The starting design is an antibody Fv, a pair of heavy and light variable domains, and it has no reliably predicted way of sitting on its target, an RNA polymerase sigma-70 region 4 domain-containing protein. None of the binders described here has been made or assayed, and all structures and effects on binding are predictions.

Target sequence: MSSKHIETKHKIKNINNKLIFNEMLENSMLSEIEKKMMRMYYVENKTMDYIADELGYSPQGILKMHKRILKRIGSLL

Starting design: VH: QVQLQESGPGLVKPSETLSLTCTVSGYSITSGYYWNWIRQPFGKGLEWMGYINYNGKTKFNPSLKNRVTISRDTSKNQFSLKLSSVTAADTAVYYCARDDGEYGLDYWGQGTTVTVSS VL: DIQMTQSPSSLSASVGDRVTITCRASQDIKDNLNWYQQKPGKAPKLLIYYTDSLESGVPSRFSGSGSGTDYTFTISSLQPEDIATYFCQQGLNIVLTFGGGTKLEIK

The two are predicted to dock like this:
Amino acid sequence: MSSKHIETKHKIKNINNKLIFNEMLENSMLSEIEKKMMRMYYVENKTMDYIADELGYSPQGILKMHKRILKRIGSLL
Amino acid sequence: QVQLQESGPGLVKPSETLSLTCTVSGYSITSGYYWNWIRQPFGKGLEWMGYINYNGKTKFNPSLKNRVTISRDTSKNQFSLKLSSVTAADTAVYYCARDDGEYGLDYWGQGTTVTVSS
Amino acid sequence: DIQMTQSPSSLSASVGDRVTITCRASQDIKDNLNWYQQKPGKAPKLLIYYTDSLESGVPSRFSGSGSGTDYTFTISSLQPEDIATYFCQQGLNIVLTFGGGTKLEIK
Repeated sequence: MSSKHIETKHKIKNINNKLIFNEMLENSMLSEIEKKMMRMYYVENKTMDYIADELGYSPQGILKMHKRILKRIGSLL
Repeated sequence: QVQLQESGPGLVKPSETLSLTCTVSGYSITSGYYWNWIRQPFGKGLEWMGYINYNGKTKFNPSLKNRVTISRDTSKNQFSLKLSSVTAADTAVYYCARDDGEYGLDYWGQGTTVTVSS
Repeated sequence: DIQMTQSPSSLSASVGDRVTITCRASQDIKDNLNWYQQKPGKAPKLLIYYTDSLESGVPSRFSGSGSGTDYTFTISSLQPEDIATYFCQQGLNIVLTFGGGTKLEIK
């Protein structure tokens, strides 16, 4: 994970209002499955392993999805 | 240096259980990653069978109809495959492999041939 | 399961030729496509991950491209040591699936 992705992840973890976080997701161009993954990880504190299993992704797939999402939303923060 | 090595019987009788072990050196199987079994029937493509991850969680290919068990012995740094009720269709080269997540299946064993024959 | 259709199944080319192999996925795999080289009697070796990223130590004559359902592997100038079978593999969904392979020979 690049330093830019780590920085974006840090900003997301500092959002302490669930309504503000959900509004950010709804203003994004993320798909419904991508939004669900983000809520599971950042709001519900599920692990990437759990999320991959629940959504049917491989370890390869969930990691790449998360990196892509962080890149796409980094400008909203 | 990470190395994976398959071991086990090369001949298994129909209806019996195929049992293989992968010995990992250069990295602790409890420290990270996904530890996979993949097979290649002669003249055919590769088929993912399942994994056990660093926390001991397993996933299996549903096409194998619950015949697969993957387990580990952390004291020997090994993970193992059992495939029950084998038929001639299970004759293949069996590989163990590491899934990095970021780089895919980056380290493979050399493979071991298992023949199912009476 | 995501089916991977790889073509051609075999290919003969001369040293120095540009070689192209394709894979088509049964659904969008969002660039989660890896390429492996398998020499006779050996395990597969990862060459390219995530469509176009070269694994460490892999020569620059190997490249990958594509998106969605359609992906391409290219050897820009074939070398004698490139004789092998090449496989694509989708890594999006939990049941990892592989293309049927392309056997590459030098004529």

Binder residues carry the prefix H: for the heavy chain or L: for the light chain, and target residues have no prefix. Numbering runs sequentially along each chain and follows no antibody scheme.

The first design makes the replacement H:E102S in CDR-H3 and comes out behind the starting design in the prediction. Serine is shorter than glutamate and lacks its negative charge. Neither design settles into a dependable pose, so the loss cannot be traced to a particular contact.

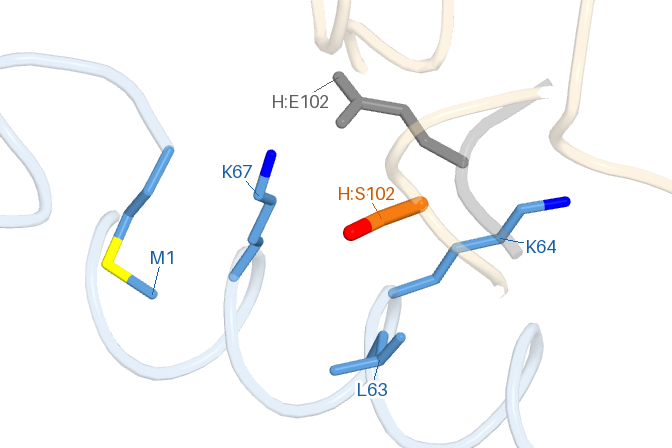
H:E102S near target residues L63, K64 and K67, with the old side chain in gray, the new one in orange and the target's residues in blue. Dashes in these pictures mark polar contacts in a single prediction; the discussion ignores those that don't recur across predictions.

H:Y34H, in CDR-H1 of the starting design, gives a predicted loss. Histidine keeps an aromatic ring and can form hydrogen bonds, but it offers less surface and a shorter reach than tyrosine. The placement on the target is again too uncertain to show which difference matters, and tyrosine stays.

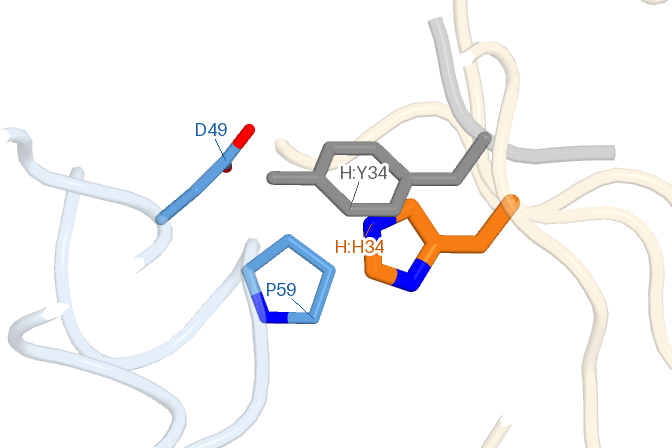
H:Y34H with target residues D49 and P59.

Returning to CDR-H3, the replacement H:G101A brings a large predicted gain. The Fv now takes up a definite position, with the new methyl group resting against P59 and L63, a nonpolar patch at the start of a target helix. Alanine may help both by covering this patch and by restricting a backbone that glycine leaves flexible.

In this pose, the heavy chain also meets the acidic residues D49 and D53 on the preceding helix. CDR-L3 runs along G56, Y57 and S58, the loop joining the helices, and other binder loops reach the basic residues K64 and R68. This becomes the best design so far, and H:A101 is carried forward.

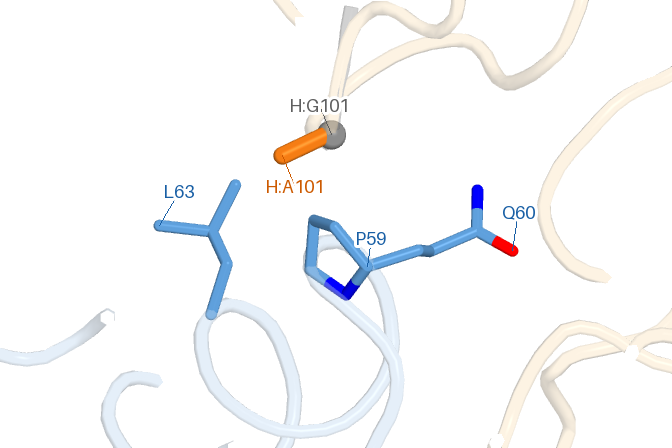
H:G101A with target residues P59, Q60 and L63.

Enlarging the same residue with H:A101L produces a predicted loss. Leucine still lies against P59, and a hydrogen bond involving the backbone forms with Q60, but the contact with L63 disappears. A larger hydrophobic side chain covers more of the target only if it fits, and leucine seems to sit less well here than a methyl group. Alanine is retained.

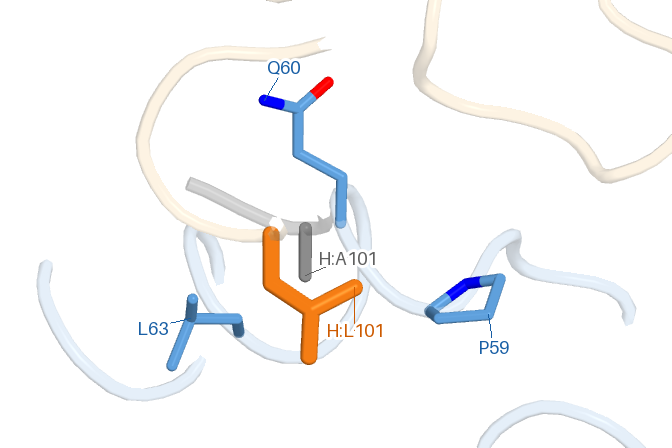
H:A101L with target residues P59, Q60 and L63.

With H:N53D in CDR-H2, the design falls behind the best design so far in the prediction. The original asparagine only grazes D49. Aspartate has almost the same shape, but it puts a negative charge close to that target carboxylate, and H:A101 also loses its contact with L63. Repulsion between like charges is the probable cause: even a residue that makes little contact can be costly to change when a charged group lies nearby.

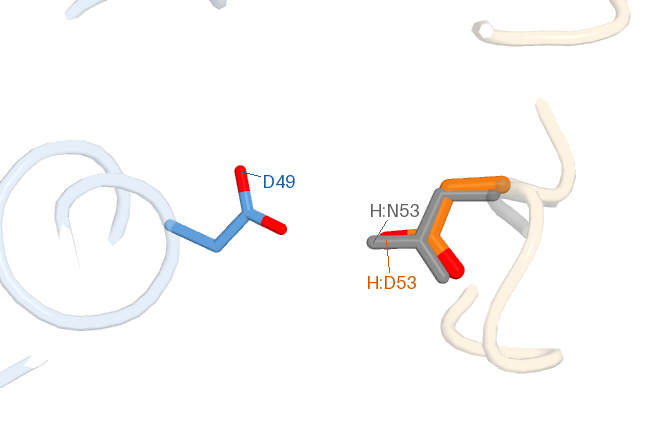
H:N53D with target residue D49.

The next design combines L:Y50D in CDR-L2 with L:I94Y in CDR-L3, and the result is a predicted loss. Like the tyrosine it replaces, L:D50 lies against K64, and it adds a salt bridge to that lysine. L:Y94 keeps the main-chain hydrogen bond with G56, but its packing moves from S58 to G56. Elsewhere, H:K59 gains packing against D53, and H:D99 and L:Q89 pick up contacts with Q60, while H:E102 gives up both its salt bridge and its backbone hydrogen bond to K64.

The new ion pair may therefore just displace an existing one. The loss cannot be assigned to either replacement alone, and neither is kept.

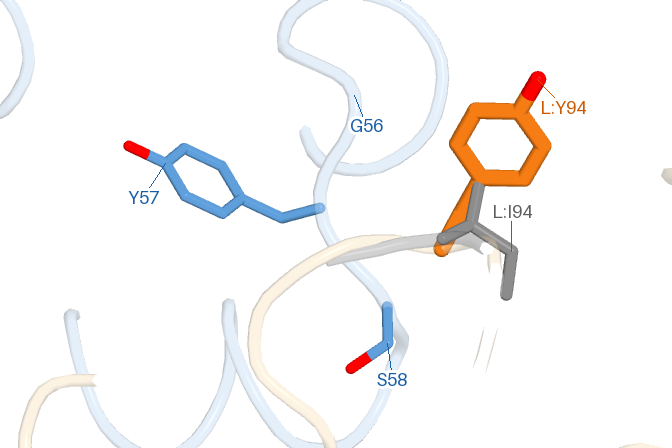
L:I94Y with target residues G56, Y57 and S58.

Shortening a CDR-L3 side chain with L:L92V leaves the design behind in the prediction. Leucine lies against Y57 and is hydrogen bonded to S58. Valine preserves the Y57 contact and the bond between the main chains, but a further backbone hydrogen bond to S58 is lost. New contacts from H:K59 to D53, and from H:D99 and L:Q89 to Q60, do not make up the difference. Valine branches right next to the backbone, which may disturb the close fit between this loop and the target's.

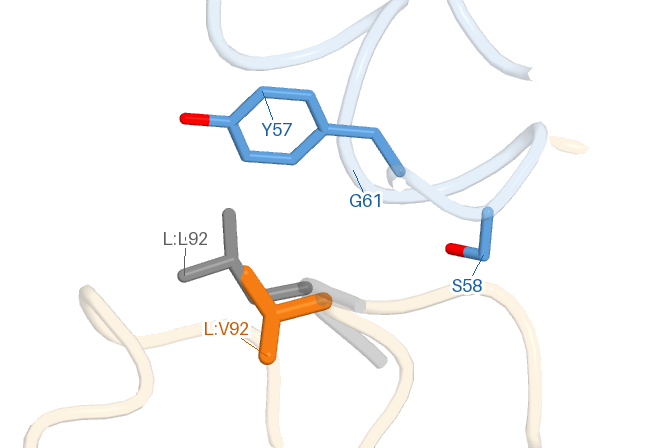
L:L92V with target residues Y57, S58 and G61.

Making L:N32I in CDR-L1 together with L:I94F causes a large predicted loss. Beforehand, L:N32 brushes Q60, G61 and K64, while L:I94 packs against S58 and bonds to G56 through the main chain. Afterward, the Fv has no dependable placement at all. A branched nonpolar group may be unwelcome beside Q60 and K64, or the phenyl ring may crowd the target loop, but this design cannot separate the possibilities. Both replacements are dropped.

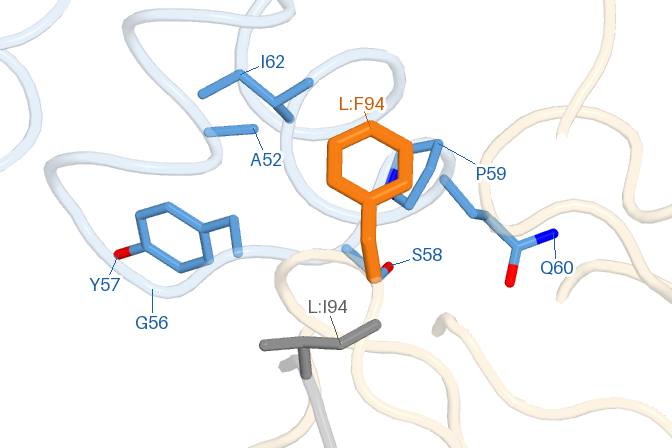
L:I94F, with the variant laid onto the earlier design's pose, near target residues G56, Y57, S58 and P59.

A predicted loss follows from H:A101V. Valine keeps the contacts with P59 and L63, and adds both packing and a backbone hydrogen bond with Q60. Over in the light chain, however, L:I94 loses its main-chain bond to G56. The extra bulk may shift the Fv enough to loosen another part of the interface. As with leucine, a side chain larger than alanine does less well, even though this one touches more of the target.

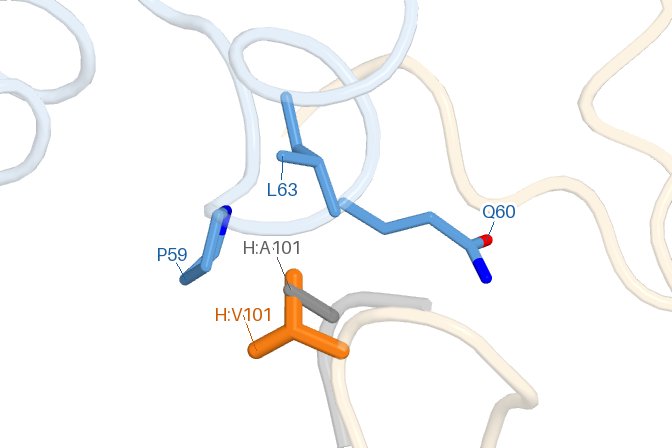
H:A101V with target residues P59, Q60 and L63.

The replacement L:L92W puts the design far behind in the prediction. Leucine's packing on Y57 and hydrogen bonding to S58 give way to a complex with no reliable pose. Tryptophan's broad, rigid ring system is probably too large for a place where the binder and target backbones run so close. Taken with the valine result, this suggests that the position is sensitive to shape as well as to hydrophobicity.

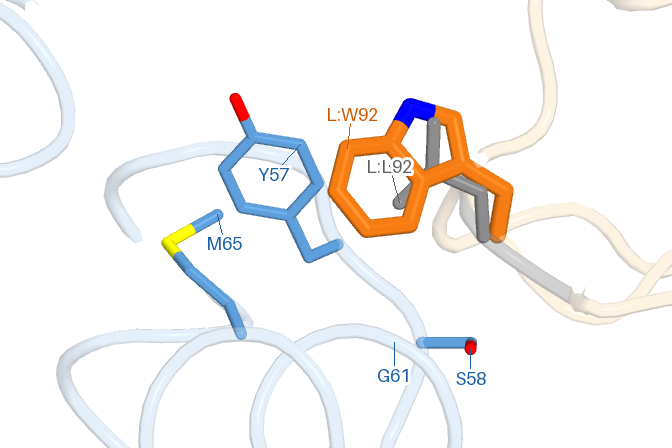
L:L92W with target residues Y57, S58, G61 and M65.

At the neighboring position, L:G91R gives a large predicted loss. Glycine engages the target through its backbone, which forms hydrogen bonds with S58 and with the main chain of G61. With arginine, the pose can no longer be defined. Such bonds require a close approach, which likely leaves no room for a long, charged side chain. The best design so far is still the one carrying H:G101A alone.

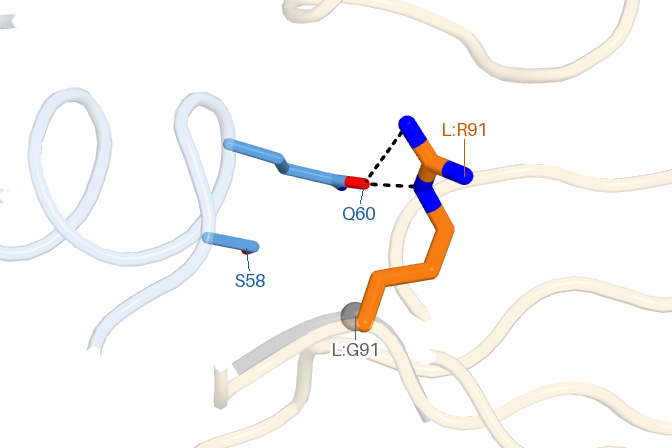
L:G91R with target residues S58 and Q60.

Pairing H:K59R in CDR-H2 with L:Q89F in CDR-L3 yields a predicted gain. Arginine maintains the salt bridge that lysine made with D53, using a flat guanidinium group well suited to a carboxylate. Position L:89 has no persistent target contact as either glutamine or phenylalanine, so any effect it has is presumably indirect. Around them, H:Y34 gains packing against D49, H:K57 loses packing against D53, and the backbone hydrogen bond from H:E102 moves from K64 to Q60.

These rearrangements do not reveal which replacement is responsible. Both are carried forward into the new best design so far.

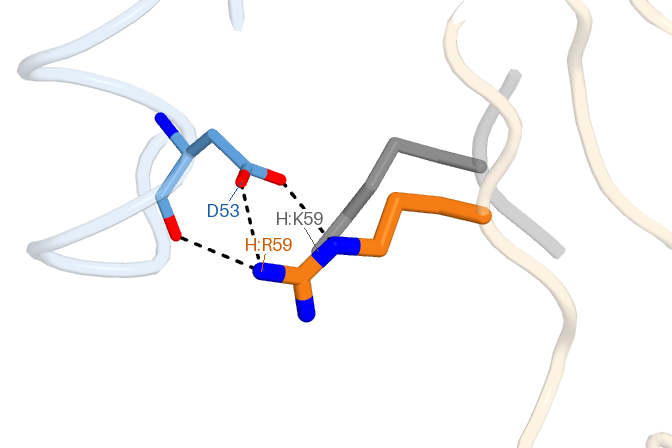
H:K59R with target residue D53.

Adding L:N93L to that design moves it ahead in the prediction. Asparagine makes only glancing contact with G56, Y57 and S58, whereas leucine settles against Y57, which L:L92 also touches. An aromatic ring is a good partner for an aliphatic side chain, and the added nonpolar contact plausibly accounts for the gain. It comes despite the loss of a salt bridge between L:D31 and R68. L:L93 joins the best design so far.

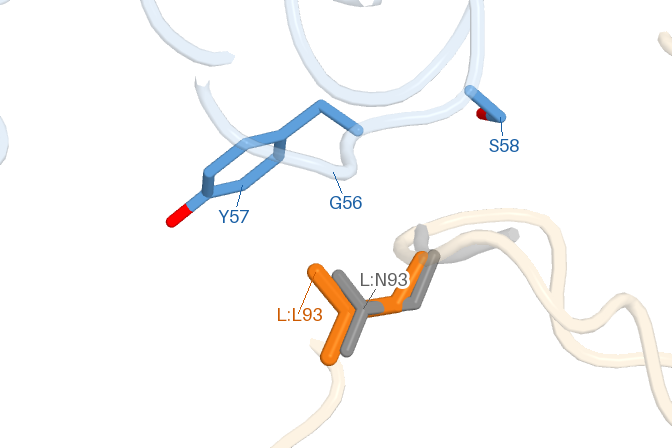
L:N93L with target residues G56, Y57 and S58.

The replacement L:G91A leaves predicted binding essentially unchanged. The backbone hydrogen bonds with S58 and G61 survive, and the methyl group packs against Q60. The position evidently has room for alanine, in contrast to arginine, but the extra contact brings no clear benefit. Glycine is retained.

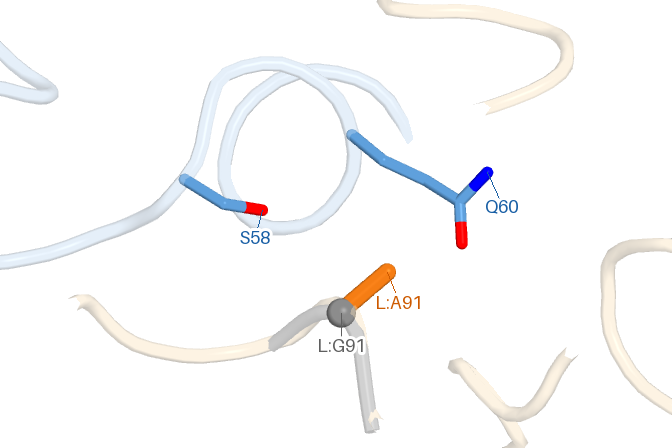
L:G91A with target residues S58 and Q60.

With H:A101T, the design comes out behind in the prediction. Threonine touches P59 and L63 just as alanine does, so the contacts alone do not explain the loss. Its hydroxyl group may be a poor match for the nonpolar patch, but size is the simpler inference, because leucine, valine and threonine are all larger than alanine and all fall short of it.

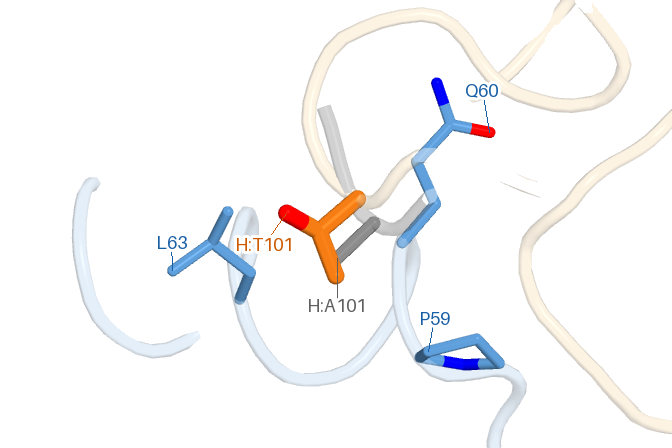
H:A101T with target residues P59, Q60 and L63.

Combining H:K57R in CDR-H2 with L:I94V results in a predicted loss. H:K57 forms a salt bridge with D53, but the arginine that replaces it makes no lasting contact with the target. L:V94 keeps isoleucine's main-chain bond with G56 and its packing on S58. The visible change is thus on the heavy chain, although this design by itself cannot apportion the loss. Neither replacement is kept.

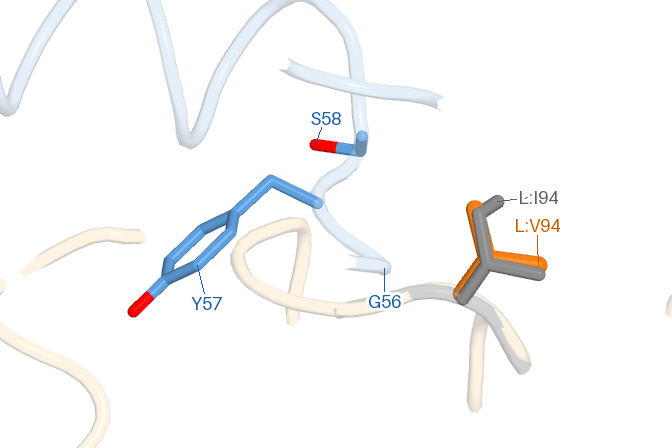
L:I94V, made together with H:K57R, with target residues G56, Y57 and S58.

On its own, L:I94V is about level with the best design so far in the prediction. The G56 bond and the S58 packing are again preserved, so isoleucine's additional carbon seems to contribute little. This points to H:K57R as the likely source of the preceding loss. With no advantage to valine, isoleucine stays.

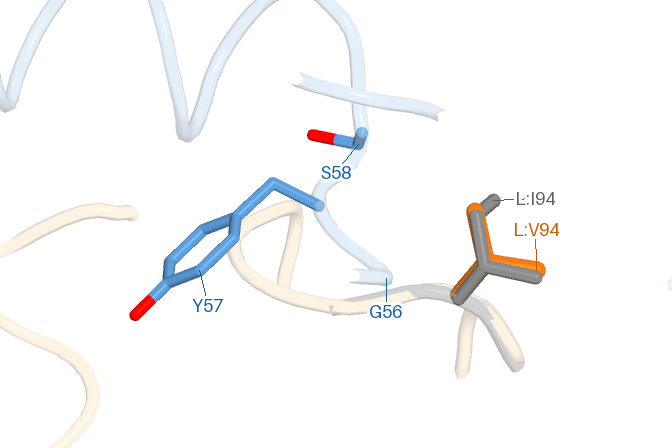
L:I94V alone, with target residues G56, Y57 and S58.

When H:K57R is paired with L:G91A, the design ends up behind in the prediction. L:A91 behaves as it did alone, keeping its bonds to S58 and G61 and touching Q60. This time H:R57 both retains the salt bridge with D53 and packs against it, so the contacts offer no clear reason for the loss. Still, arginine at H:57 has now accompanied a loss with each of two partners that are neutral alone. Lysine appears to be preferred here for some reason beyond its charge, and neither replacement is adopted.

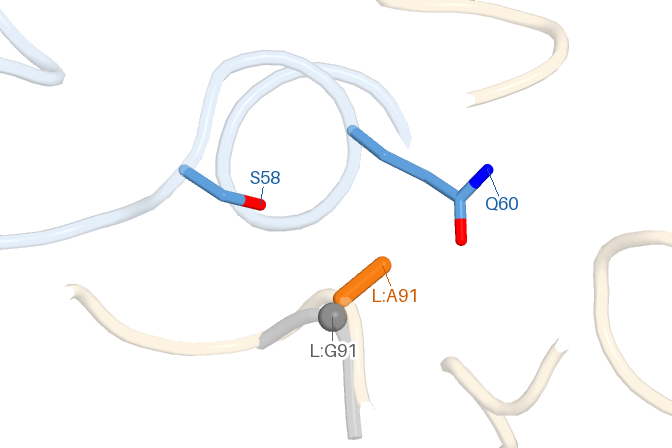
L:G91A, made together with H:K57R, with target residues S58 and Q60.

The best design overall carries H:G101A, H:K59R, L:Q89F and L:N93L. It comes out far ahead of the starting design in the prediction, and its modelled interface is of moderate confidence.

Final design: VH: QVQLQESGPGLVKPSETLSLTCTVSGYSITSGYYWNWIRQPFGKGLEWMGYINYNGKTRFNPSLKNRVTISRDTSKNQFSLKLSSVTAADTAVYYCARDDAEYGLDYWGQGTTVTVSS VL: DIQMTQSPSSLSASVGDRVTITCRASQDIKDNLNWYQQKPGKAPKLLIYYTDSLESGVPSRFSGSGSGTDYTFTISSLQPEDIATYFCFQGLLIVLTFGGGTKLEIK

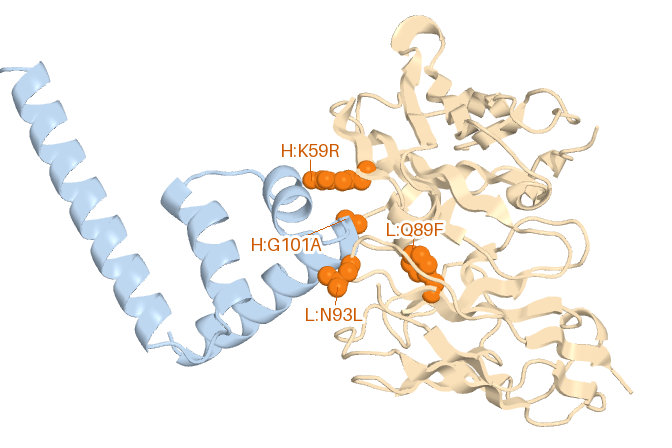
The whole final complex, with the target in pale blue, the binder in pale orange and the side chains that differ from the start as orange spheres.

Against this target, the predictions favor a close fit around the loop from G56 to S58 and the start of the following helix. Alanine at H:101 covers P59 and L63, and does better than glycine or any larger residue tried. CDR-L3 supplies backbone hydrogen bonds to G56, S58 and G61, with glycine or alanine at L:91, leucines at L:92 and L:93 against Y57, and isoleucine or valine at L:94 against S58.

On either side of this center, the favored design matches the target's charges. D49 takes hydrogen bonds and packing from the tyrosines H:Y34 and H:Y54, while D53 pairs with the positive side chains H:K57 and H:R59. On the basic side, H:E102 forms salt bridges with K64 and K67 and a backbone hydrogen bond to Q60, L:Y50 lies against K64, and L:K30 rests on R68.

The predictions argue against a negative charge at H:53 beside D49, against shortening H:Y34 or H:E102, and against arginine in place of H:K57. Above all, they disfavor bulky side chains at L:91 and L:92, where the backbones meet. Aromatic residues at L:94 are also suspect, although they appear only alongside other replacements. In these models, added bulk pays off where it finds an available nonpolar surface, such as Y57, and leaves the backbone pairing intact.